The target is an SRPBCC family protein from a Nitrososphaerota archaeon.

Target sequence: MPTFERSIEIAASPETVWKIAADPSLIPKVFPDVISVTTDRPGLAQVGQKVTVTAKVAGRRVQATTENTEVIPNKKLVLKQLPGGFMKTFVSTYTFEPANKGTRMTSKAEYEASAGYLGKFLSVLVVNRTVKKNLELSVKNVKELAELKELPASKSG

Starting binder sequence: NPPPEQPESDEDLRGFMEALREVAADHAPPGFEVDTSEVRPGVQRLAASRRYPDGTRTVVVAIDVPREDAYEPEMNGRFMDFLAAVKRAAQ

The two are predicted to dock like this:
């Protein structure tokens, strides 16, 4: 089972980072290939919250629903893909630890590709590249959004 | 609704081809470039080229992918053969 992991240092408090990373409404800004997001309940991540994303991967529209299985505010989020998505299995783990006057965010994906979307071998190569790319972009985008949110808003006037 | 049997547009075909290009570029030996181009409407080319010091480039491996072929299982073998051929050209 492939596993990819990426860590990044963010110049923002864990609480600020959490408000970005755990907000389903920001998913299209964090994951650029995502077209739309819906949830079964509003607000930041909660255990049992289901999030449905529609994205374009390799020129193909895909849809998946995930469920949050562990939520420790400002510290940890675990989610899994529900059956019927484009992965056979997918579990994502996010951790947020205080570090160096900010936050060390770690994103880990554990997954098994479904052969049915792109064929067996092509699916493996493309999916691995896509997961790695999305994981890397996501931590970078969370960093950018959280650091902007940490800036004083009143100084722009 | 059942998934489409082929890319529904030339844009979707280009997206599929870009995914292949990215994978191929990750596996390409030094001195090789991987590009996509349109052969004609509905047909894309994936090509690997070797760049020489005099500025010339030579295509060493290419496959043409019609829209109707992109999602076919045989495409997996064609892409793996493409990767293998690029590696052979570097030896």
């Amino acid at each position: 089972m492939p596993t990819f992991e990426r860590s990044i240092e963010i110049a923002a408090s864990p609480e600020t980072v959490w408000k970005i990373a755990a907000d389903p409404s920001l998913i299209p800004k964090v994951f650029p290939d995502v077209i739309s997001v819906t949830t079964d309940r509003p607000g930041l991540a909660q255990v049992g919250q289901k999030v449905t994303v529609t994205a374009k991967v390799a020129g193909r529209r895909v849809q998946a629903t995930t469920e949050n299985t562990e939520v420790i505010p400002n510290k940890k989020l675990v989610l899994k893909q529900l059956p019927g998505g484009f992965m056979k299995t997918f579990v994502s783990t996010y951790t947020f630890e205080p570090a160096n006057k900010g936050t060390r965010m770690t994103s880990k994906a554990e997954y098994e590709a479904s052969a049915g979307y792109l064929g067996k071998f092509l699916s493996v190569l493309v999916v691995n590249r896509t997961v790695k790319k999305n994981l890397e972009l996501s931590v970078k985008n969370v960093k950018e959004l959280a650091e902007l949110k940490e800036l004083p808003a009143s100084k722009s006037g | 609704n059942p998934p489409p049997e082929q890319p529904e547009s030339d844009e979707d075909l280009r997206g599929f081809m870009e995914a292949l290009r990215e994978v191929a570029a990750d596996h390409a030996p030094p001195g090789f470039e991987v590009d996509t181009s349109e052969v004609r409407p509905g047909v894309q080319r994936l090509a690997a080229s070797r760049r020489y010091p005099d500025g010339t480039r030579t295509v060493v491996v290419a496959i043409d992918v019609p829209r109707e072929d992109a999602y076919e299982p045989e495409m997996n073998g064609r892409f793996m053969d493409f990767l293998a051929a690029v590696k052979r050209a570097a030896q």

All structures and binding outcomes here are computed predictions, not measurements.

## Round 1: F16Y and E22R

The predicted grip of the F16Y, E22R variant on the target loosens sharply, and the starting binder remains the working design. In helix 1 of that binder, Phe16 grazes the target's Ala58, Gly59, Leu118 and Leu122, while Glu22 lies against target Arg129 and forms a salt bridge with Lys133. The variant has no reliable placement. Arginine could be repelled by those basic residues, and tyrosine brings a hydroxyl to a nonpolar patch, so either swap could be responsible.

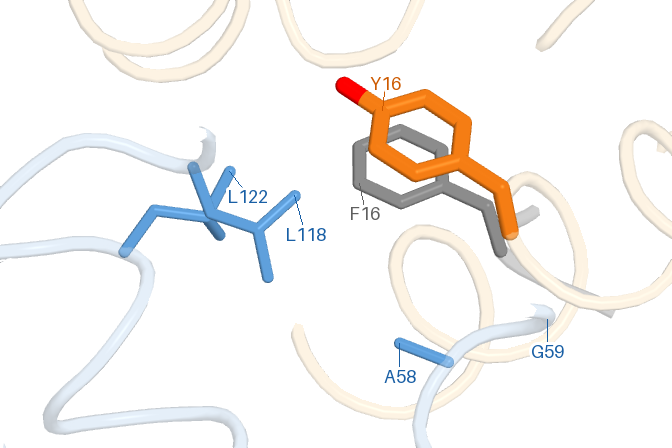
F16Y near target Ala58, Gly59, Leu118 and Leu122, with the old side chain gray, the new one orange and target residues blue. Each close-up shows one of several predicted models, with close polar atoms joined by dashes; the text goes by what most predictions agree on, which may be fewer bonds.

## Round 2: Y71N and F79H

Carrying Y71N and F79H, the binder is predicted to bind more strongly, and it becomes the working design. Its loop residue Tyr71 rests on target Arg60, whereas Asn71 hydrogen-bonds to that arginine. In helix 2, Phe79 packs against target Leu122, but His79 only brushes Ser123 and Val126.

The whole binder shifts. Its Ala70 backbone hydrogen-bonds to target Arg60, its Pro4 and Phe16 settle on target Phe121 and Ala58 respectively, and its Leu20 leaves target Leu122. The polar contacts with Arg60 may help, though this round cannot separate the swaps.

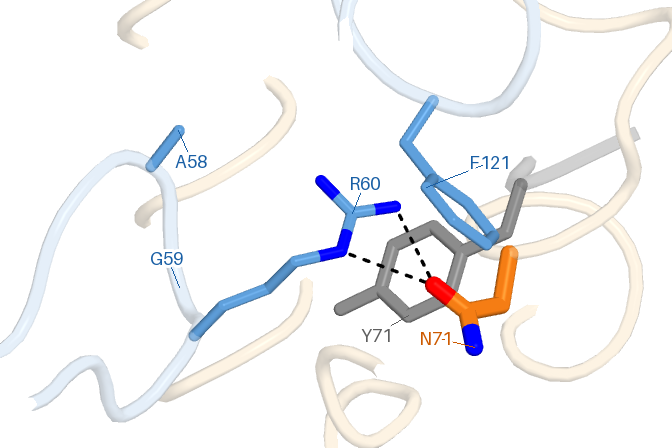
Y71N beside target Ala58, Gly59, Arg60 and Phe121.

## Round 3: G15F

With G15F, the binder falls far short of the working design in predicted binding. Gly15, in helix 1, just reaches the target loop at Ala58 and Gly59, and the variant finds no dependable binding position. Having no side chain probably lets glycine sit close to this loop, where a phenyl ring would crowd it.

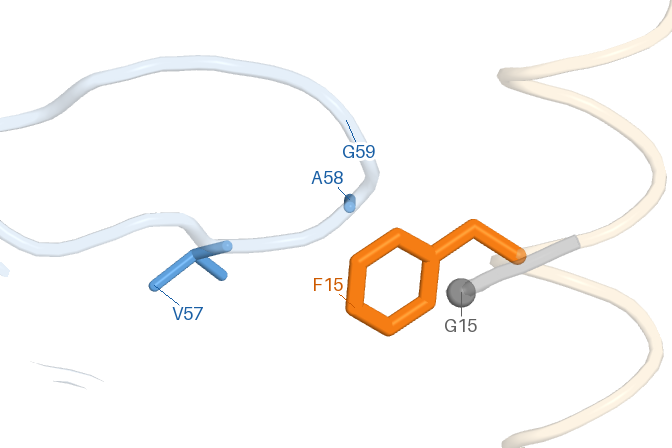
G15F beside target Val57, Ala58 and Gly59.

## Round 4: P4Q and A19W

With P4Q and A19W, the predicted affinity for the target falls steeply. In the working design, Pro4 in the N-terminal loop lies against target Tyr117 and Phe121, and Ala19 in helix 1 sits on target Ala58. The variant cannot be placed with confidence. Tryptophan may be too bulky for the alanine's spot, and glutamine gives up a rigid ring suited to aromatic neighbors, but neither swap is tested alone.

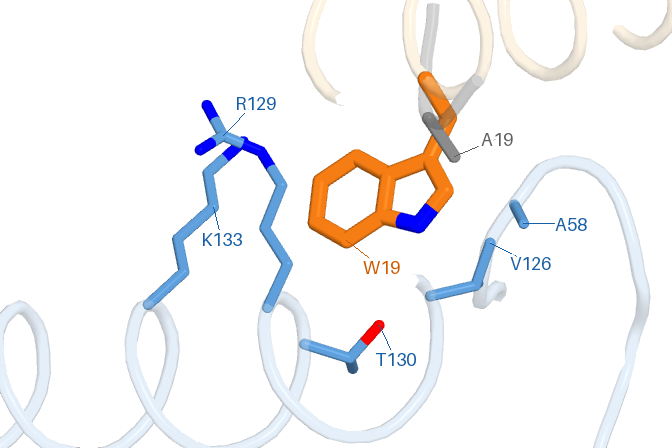
A19W among target Ala58, Val126, Arg129, Thr130 and Lys133.

## Round 5: E22P

The modelled interaction of the E22P variant is far weaker than that of the working design. The binder's Glu22 leans on target Arg129 and pairs its charge with both Arg129 and Lys133, while the proline variant has no clear binding mode. Proline removes the charge and lacks the backbone NH that a helix needs, so it may cost both the salt bridges and the shape of helix 1.

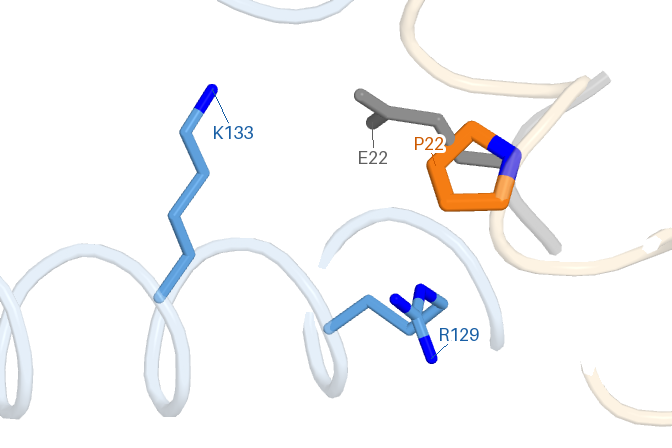
E22P next to target Arg129 and Lys133.

## Round 6: H79F

The predicted grip of the H79F variant neither tightens nor loosens appreciably, and His79 stays. The histidine skims target Ser123 and Val126, and the restored phenylalanine skims only Ser123. Such light contact seems to accommodate either ring, which suggests that Y71N supplies most of the gain in round 2.

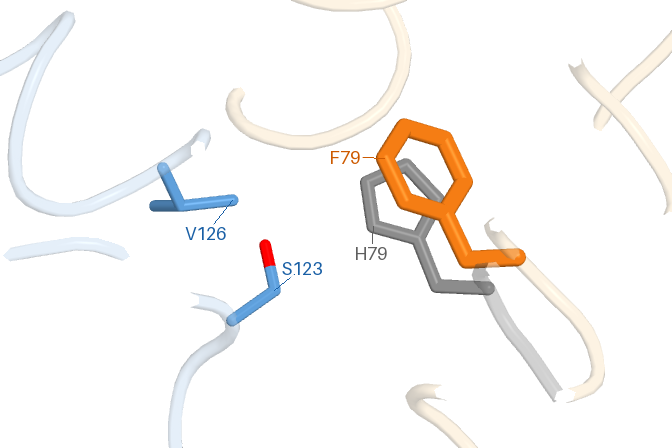
H79F near target Ser123 and Val126.

## Round 7: M80L

Carrying M80L, the binder is expected to bind about as well as the working design, which keeps Met80. This helix 2 methionine packs against target Leu125. Leucine makes only glancing contact there, and the binder's Pro4 comes away from target Phe121. Both side chains are hydrophobic and similar in size, which may be why the swap matters little.

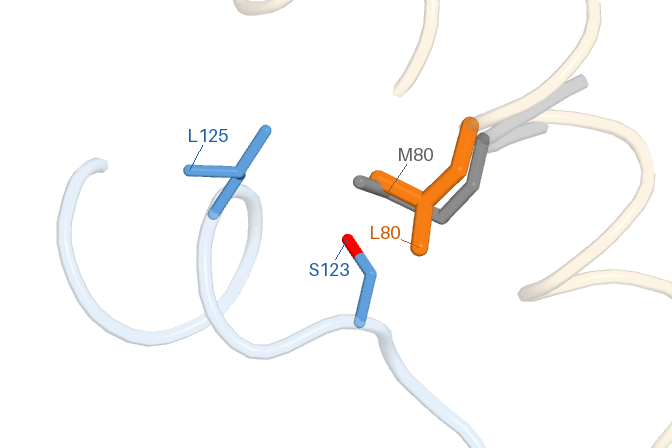
M80L near target Ser123 and Leu125.

## Round 8: D12N and E22F

The binder carrying D12N and E22F badly underperforms the working design in predicted binding. In helix 1, Asp12 forms a salt bridge with target Lys56 and rests on Gly59, while Glu22 pairs with target Arg129 and Lys133. No trustworthy arrangement emerges for the variant. Each swap takes an acid away from a basic partner, a plausible cause, though their shares of the loss are unknown.

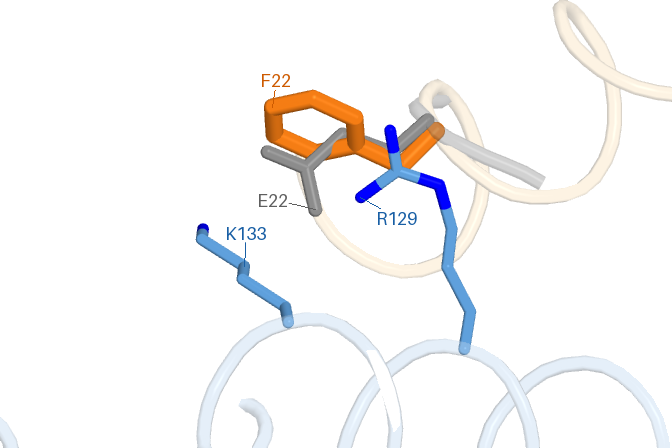
E22F near target Arg129 and Lys133, with the variant laid onto the earlier design's pose.

## Round 9: N71F

With N71F, the predicted affinity rises, and the variant becomes the working design. The binder's Asn71 hydrogen-bonds to target Arg60, whereas Phe71 packs against it. Binder Glu22 also moves against target Lys133, while the binder loses the Ala70 backbone bond to Arg60 and the Pro4 contact with target Phe121.

An aromatic face can suit arginine's flat, charged end. Yet the starting tyrosine is aromatic too and appears to do worse than asparagine, so a ring is not sufficient. Its hydroxyl or the earlier pose may matter, but the contacts do not settle this.

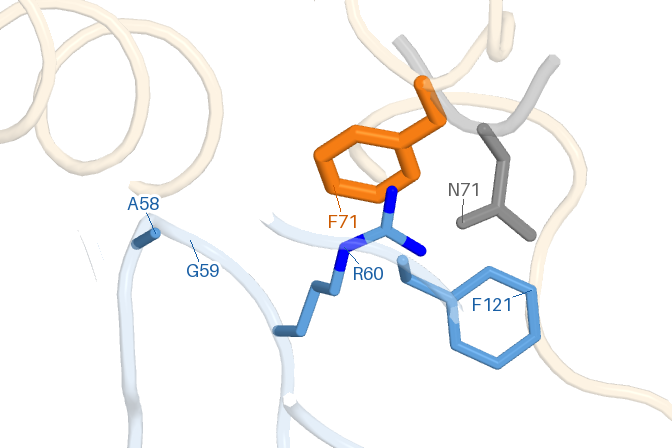
N71F beside target Ala58, Gly59, Arg60 and Phe121.

## Round 10: D12N and F16K

The modelled interaction of the D12N, F16K variant loses a great deal of strength against the working design. Binder Asn12 still sits on target Gly59, but offers target Lys56 a hydrogen bond in place of aspartate's salt bridge. Binder Lys16 keeps phenylalanine's contact with target Ala58 and adds a hydrogen bond to the backbone of target Phe121. These bonds may be poor compensation for losing an ion pair and putting a charge in a nonpolar patch, though neither swap is isolated.

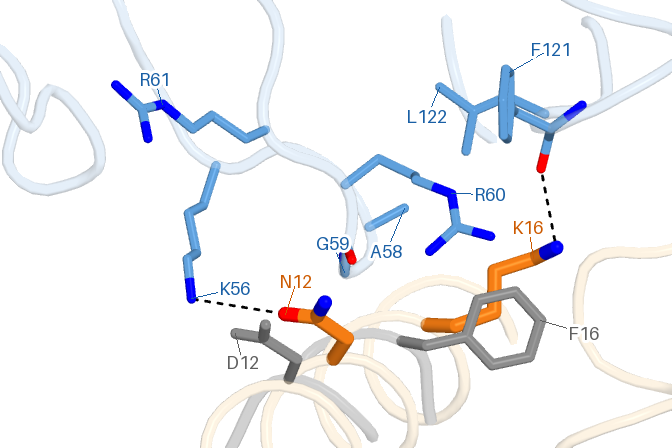
D12N and F16K near target Lys56, Ala58, Gly59 and Phe121.

## Round 11: D26F

The predicted grip of the D26F variant loosens drastically. Asp26, further along helix 1, lies against target Arg129 and forms a salt bridge with it, while the variant has no convincing docked position. A ring is favored beside target Arg60, but this arginine appears to want a small, negatively charged partner here.

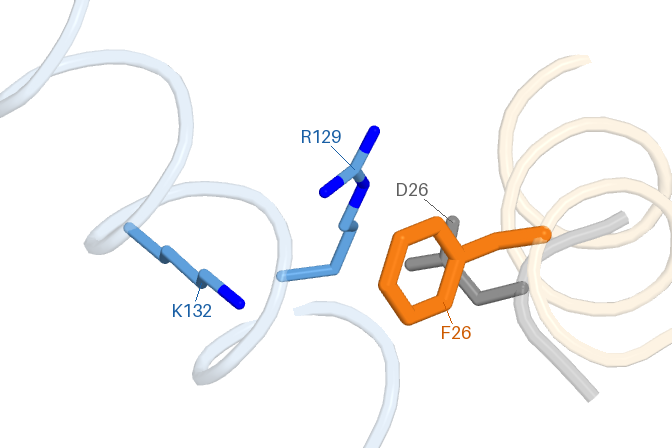
D26F next to target Arg129 and Lys132.

## Round 12: F71N and N76G

Carrying F71N and N76G, the binder is predicted to be weaker than the working design. Its Phe71 packs on target Arg60, whereas Asn71 merely brushes Arg60 and Phe121. In helix 2, Asn76 rests on target Ser123, and Gly76 instead makes a main-chain hydrogen bond with the backbone of target Lys120.

The binder's Ala70 backbone and His79 gain hydrogen bonds to target Arg60 and Ser123 respectively, and its Pro73 meets target Lys120, but its Glu22 stops packing on target Lys133. Given round 9, losing the ring at position 71 is the likelier cause of the decline.

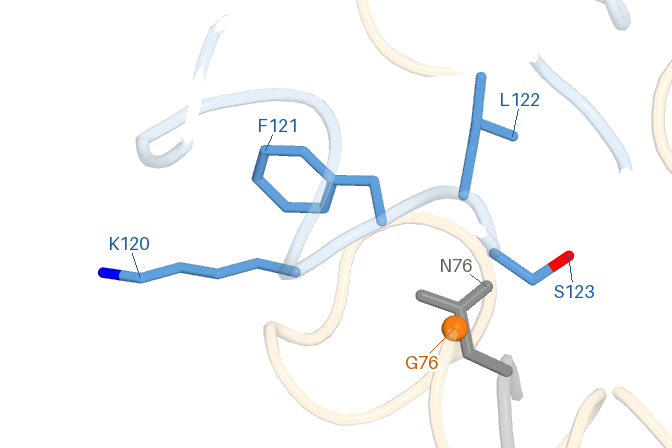
N76G near target Lys120, Phe121, Leu122 and Ser123.

## Round 13: F16N and M80L

The binder carrying F16N and M80L underperforms the working design in predicted binding. Its Asn16 trades phenylalanine's packing on target Ala58 for a hydrogen bond to that residue's backbone. Leu80 lies on target Leu125 as methionine does, and binder Glu22 no longer packs against target Lys133. Since M80L alone makes little difference in round 7, the missing hydrophobic ring at position 16 is the more probable cause.

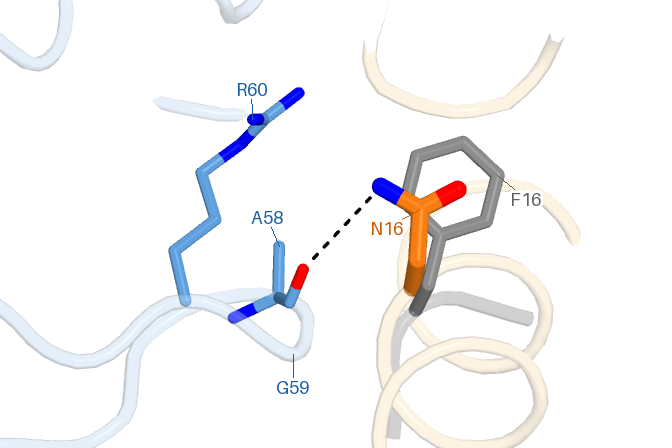
F16N beside target Ala58, Gly59 and Arg60.

## Round 14: V43R and R67A

With V43R and R67A, the predicted affinity stays about where it was, and neither swap is kept. Binder position 43, in strand 2, and position 67, in a loop, make no lasting contact with the target before or after, which probably explains the indifference. The binder's Phe71 backbone gains a hydrogen bond to target Arg60 without evident benefit.

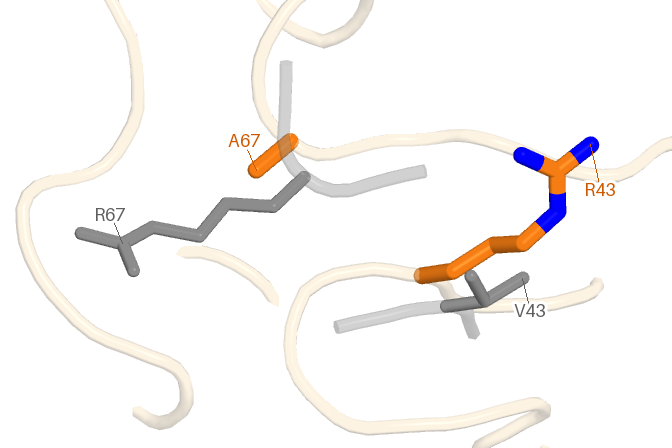
V43R and R67A, with no target residue close enough to be drawn.

## Round 15: E72Q and N76G

The modelled interaction of the E72Q, N76G variant gains strength, and it becomes the working design. The binder's loop residue Glu72 has no persistent target contact, while Gln72 lightly touches target Lys120 and Phe121. Gly76 exchanges asparagine's packing on target Ser123 for a backbone-to-backbone hydrogen bond with target Phe121.

Elsewhere, binder Pro4 settles on target Arg60 and Arg61, and binder Glu8 forms a salt bridge with Arg61. Binder Glu22 and Asp26 stop packing on target Lys133 and Arg129 respectively, though their salt bridges remain. Glycine may let the backbones approach more closely, this time with Phe71 in place, but the gain belongs to the pair of swaps.

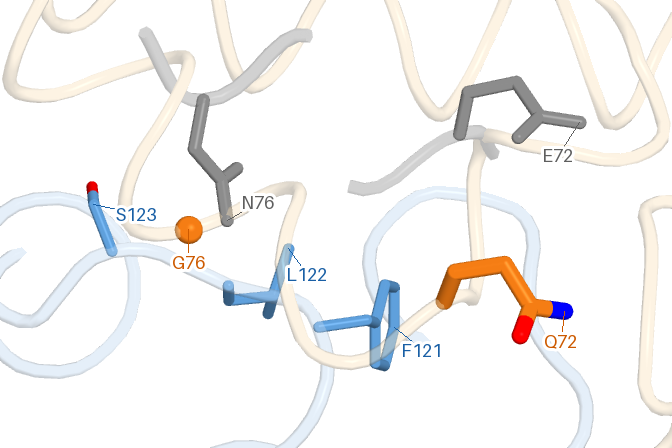
N76G and E72Q near target Phe121, Leu122 and Ser123.

## Round 16: D12E

The predicted grip of the D12E variant loosens greatly, so Asp12 stays. Glutamate keeps the salt bridge with target Lys56 but loses aspartate's packing on Lys56 and Gly59, and binder Pro4 leaves target Arg60 and Arg61. The charge is unchanged, so the extra methylene probably spoils a close fit.

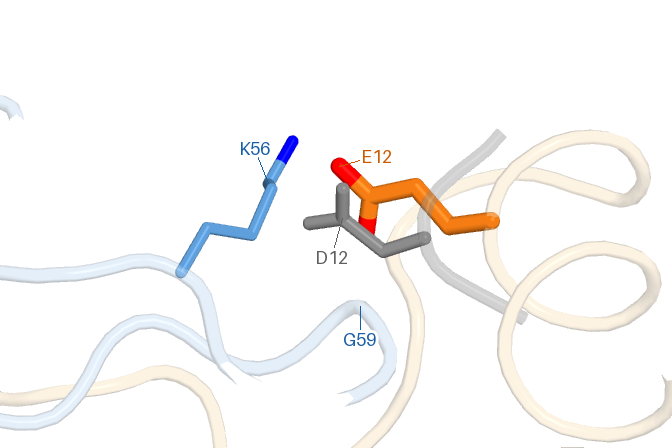
D12E next to target Lys56 and Gly59.

## The final design

The best design overall comes from round 15. It differs from the start by Y71F, E72Q, N76G and F79H, and is predicted to bind far better, with a confidently modelled interface.

Final binder sequence: NPPPEQPESDEDLRGFMEALREVAADHAPPGFEVDTSEVRPGVQRLAASRRYPDGTRTVVVAIDVPREDAFQPEMGGRHMDFLAAVKRAAQ

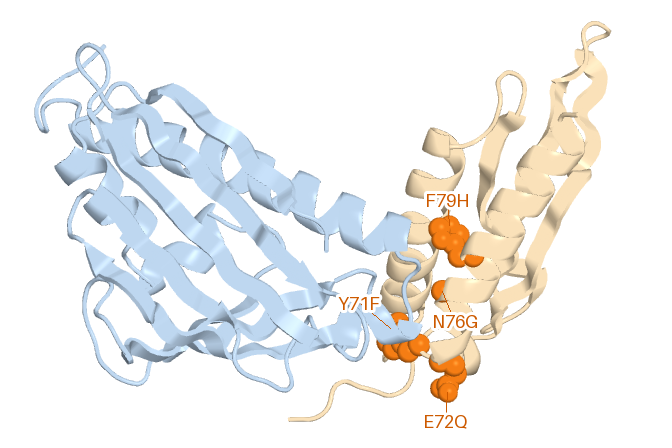
The whole final complex, with the target pale blue, the binder pale orange and the side chains that differ from the start as orange spheres.

## What the target wants

The predictions favor acids on binder helix 1 facing the target's basic residues: Asp12 at Lys56, Glu22 at Arg129 and Lys133, and Asp26 at Arg129. Between them, they favor a close, nonpolar fit against the target's Ala58 and Gly59 loop, with a small Gly15 and Ala19 and a Phe16 that also reaches target Phe121 and Leu122. Binder Val23 covers target Leu125 and Val126, and binder Pro4 and Glu8 engage target Arg61, though none of these is changed on its own.

At binder position 71, phenylalanine is the preferred partner for target Arg60. With that ring present, Gln72 and Gly76 are favored together, the glycine bonding to the backbone of target Phe121. Position 79 accepts histidine or phenylalanine, and position 80 methionine or leucine.

The predictions argue against removing the helix 1 acids, lengthening Asp12, placing proline at position 22 or adding bulk at position 15. Bulk at position 19 and polar groups at position 16 also look unfavorable, although that evidence comes only from paired swaps.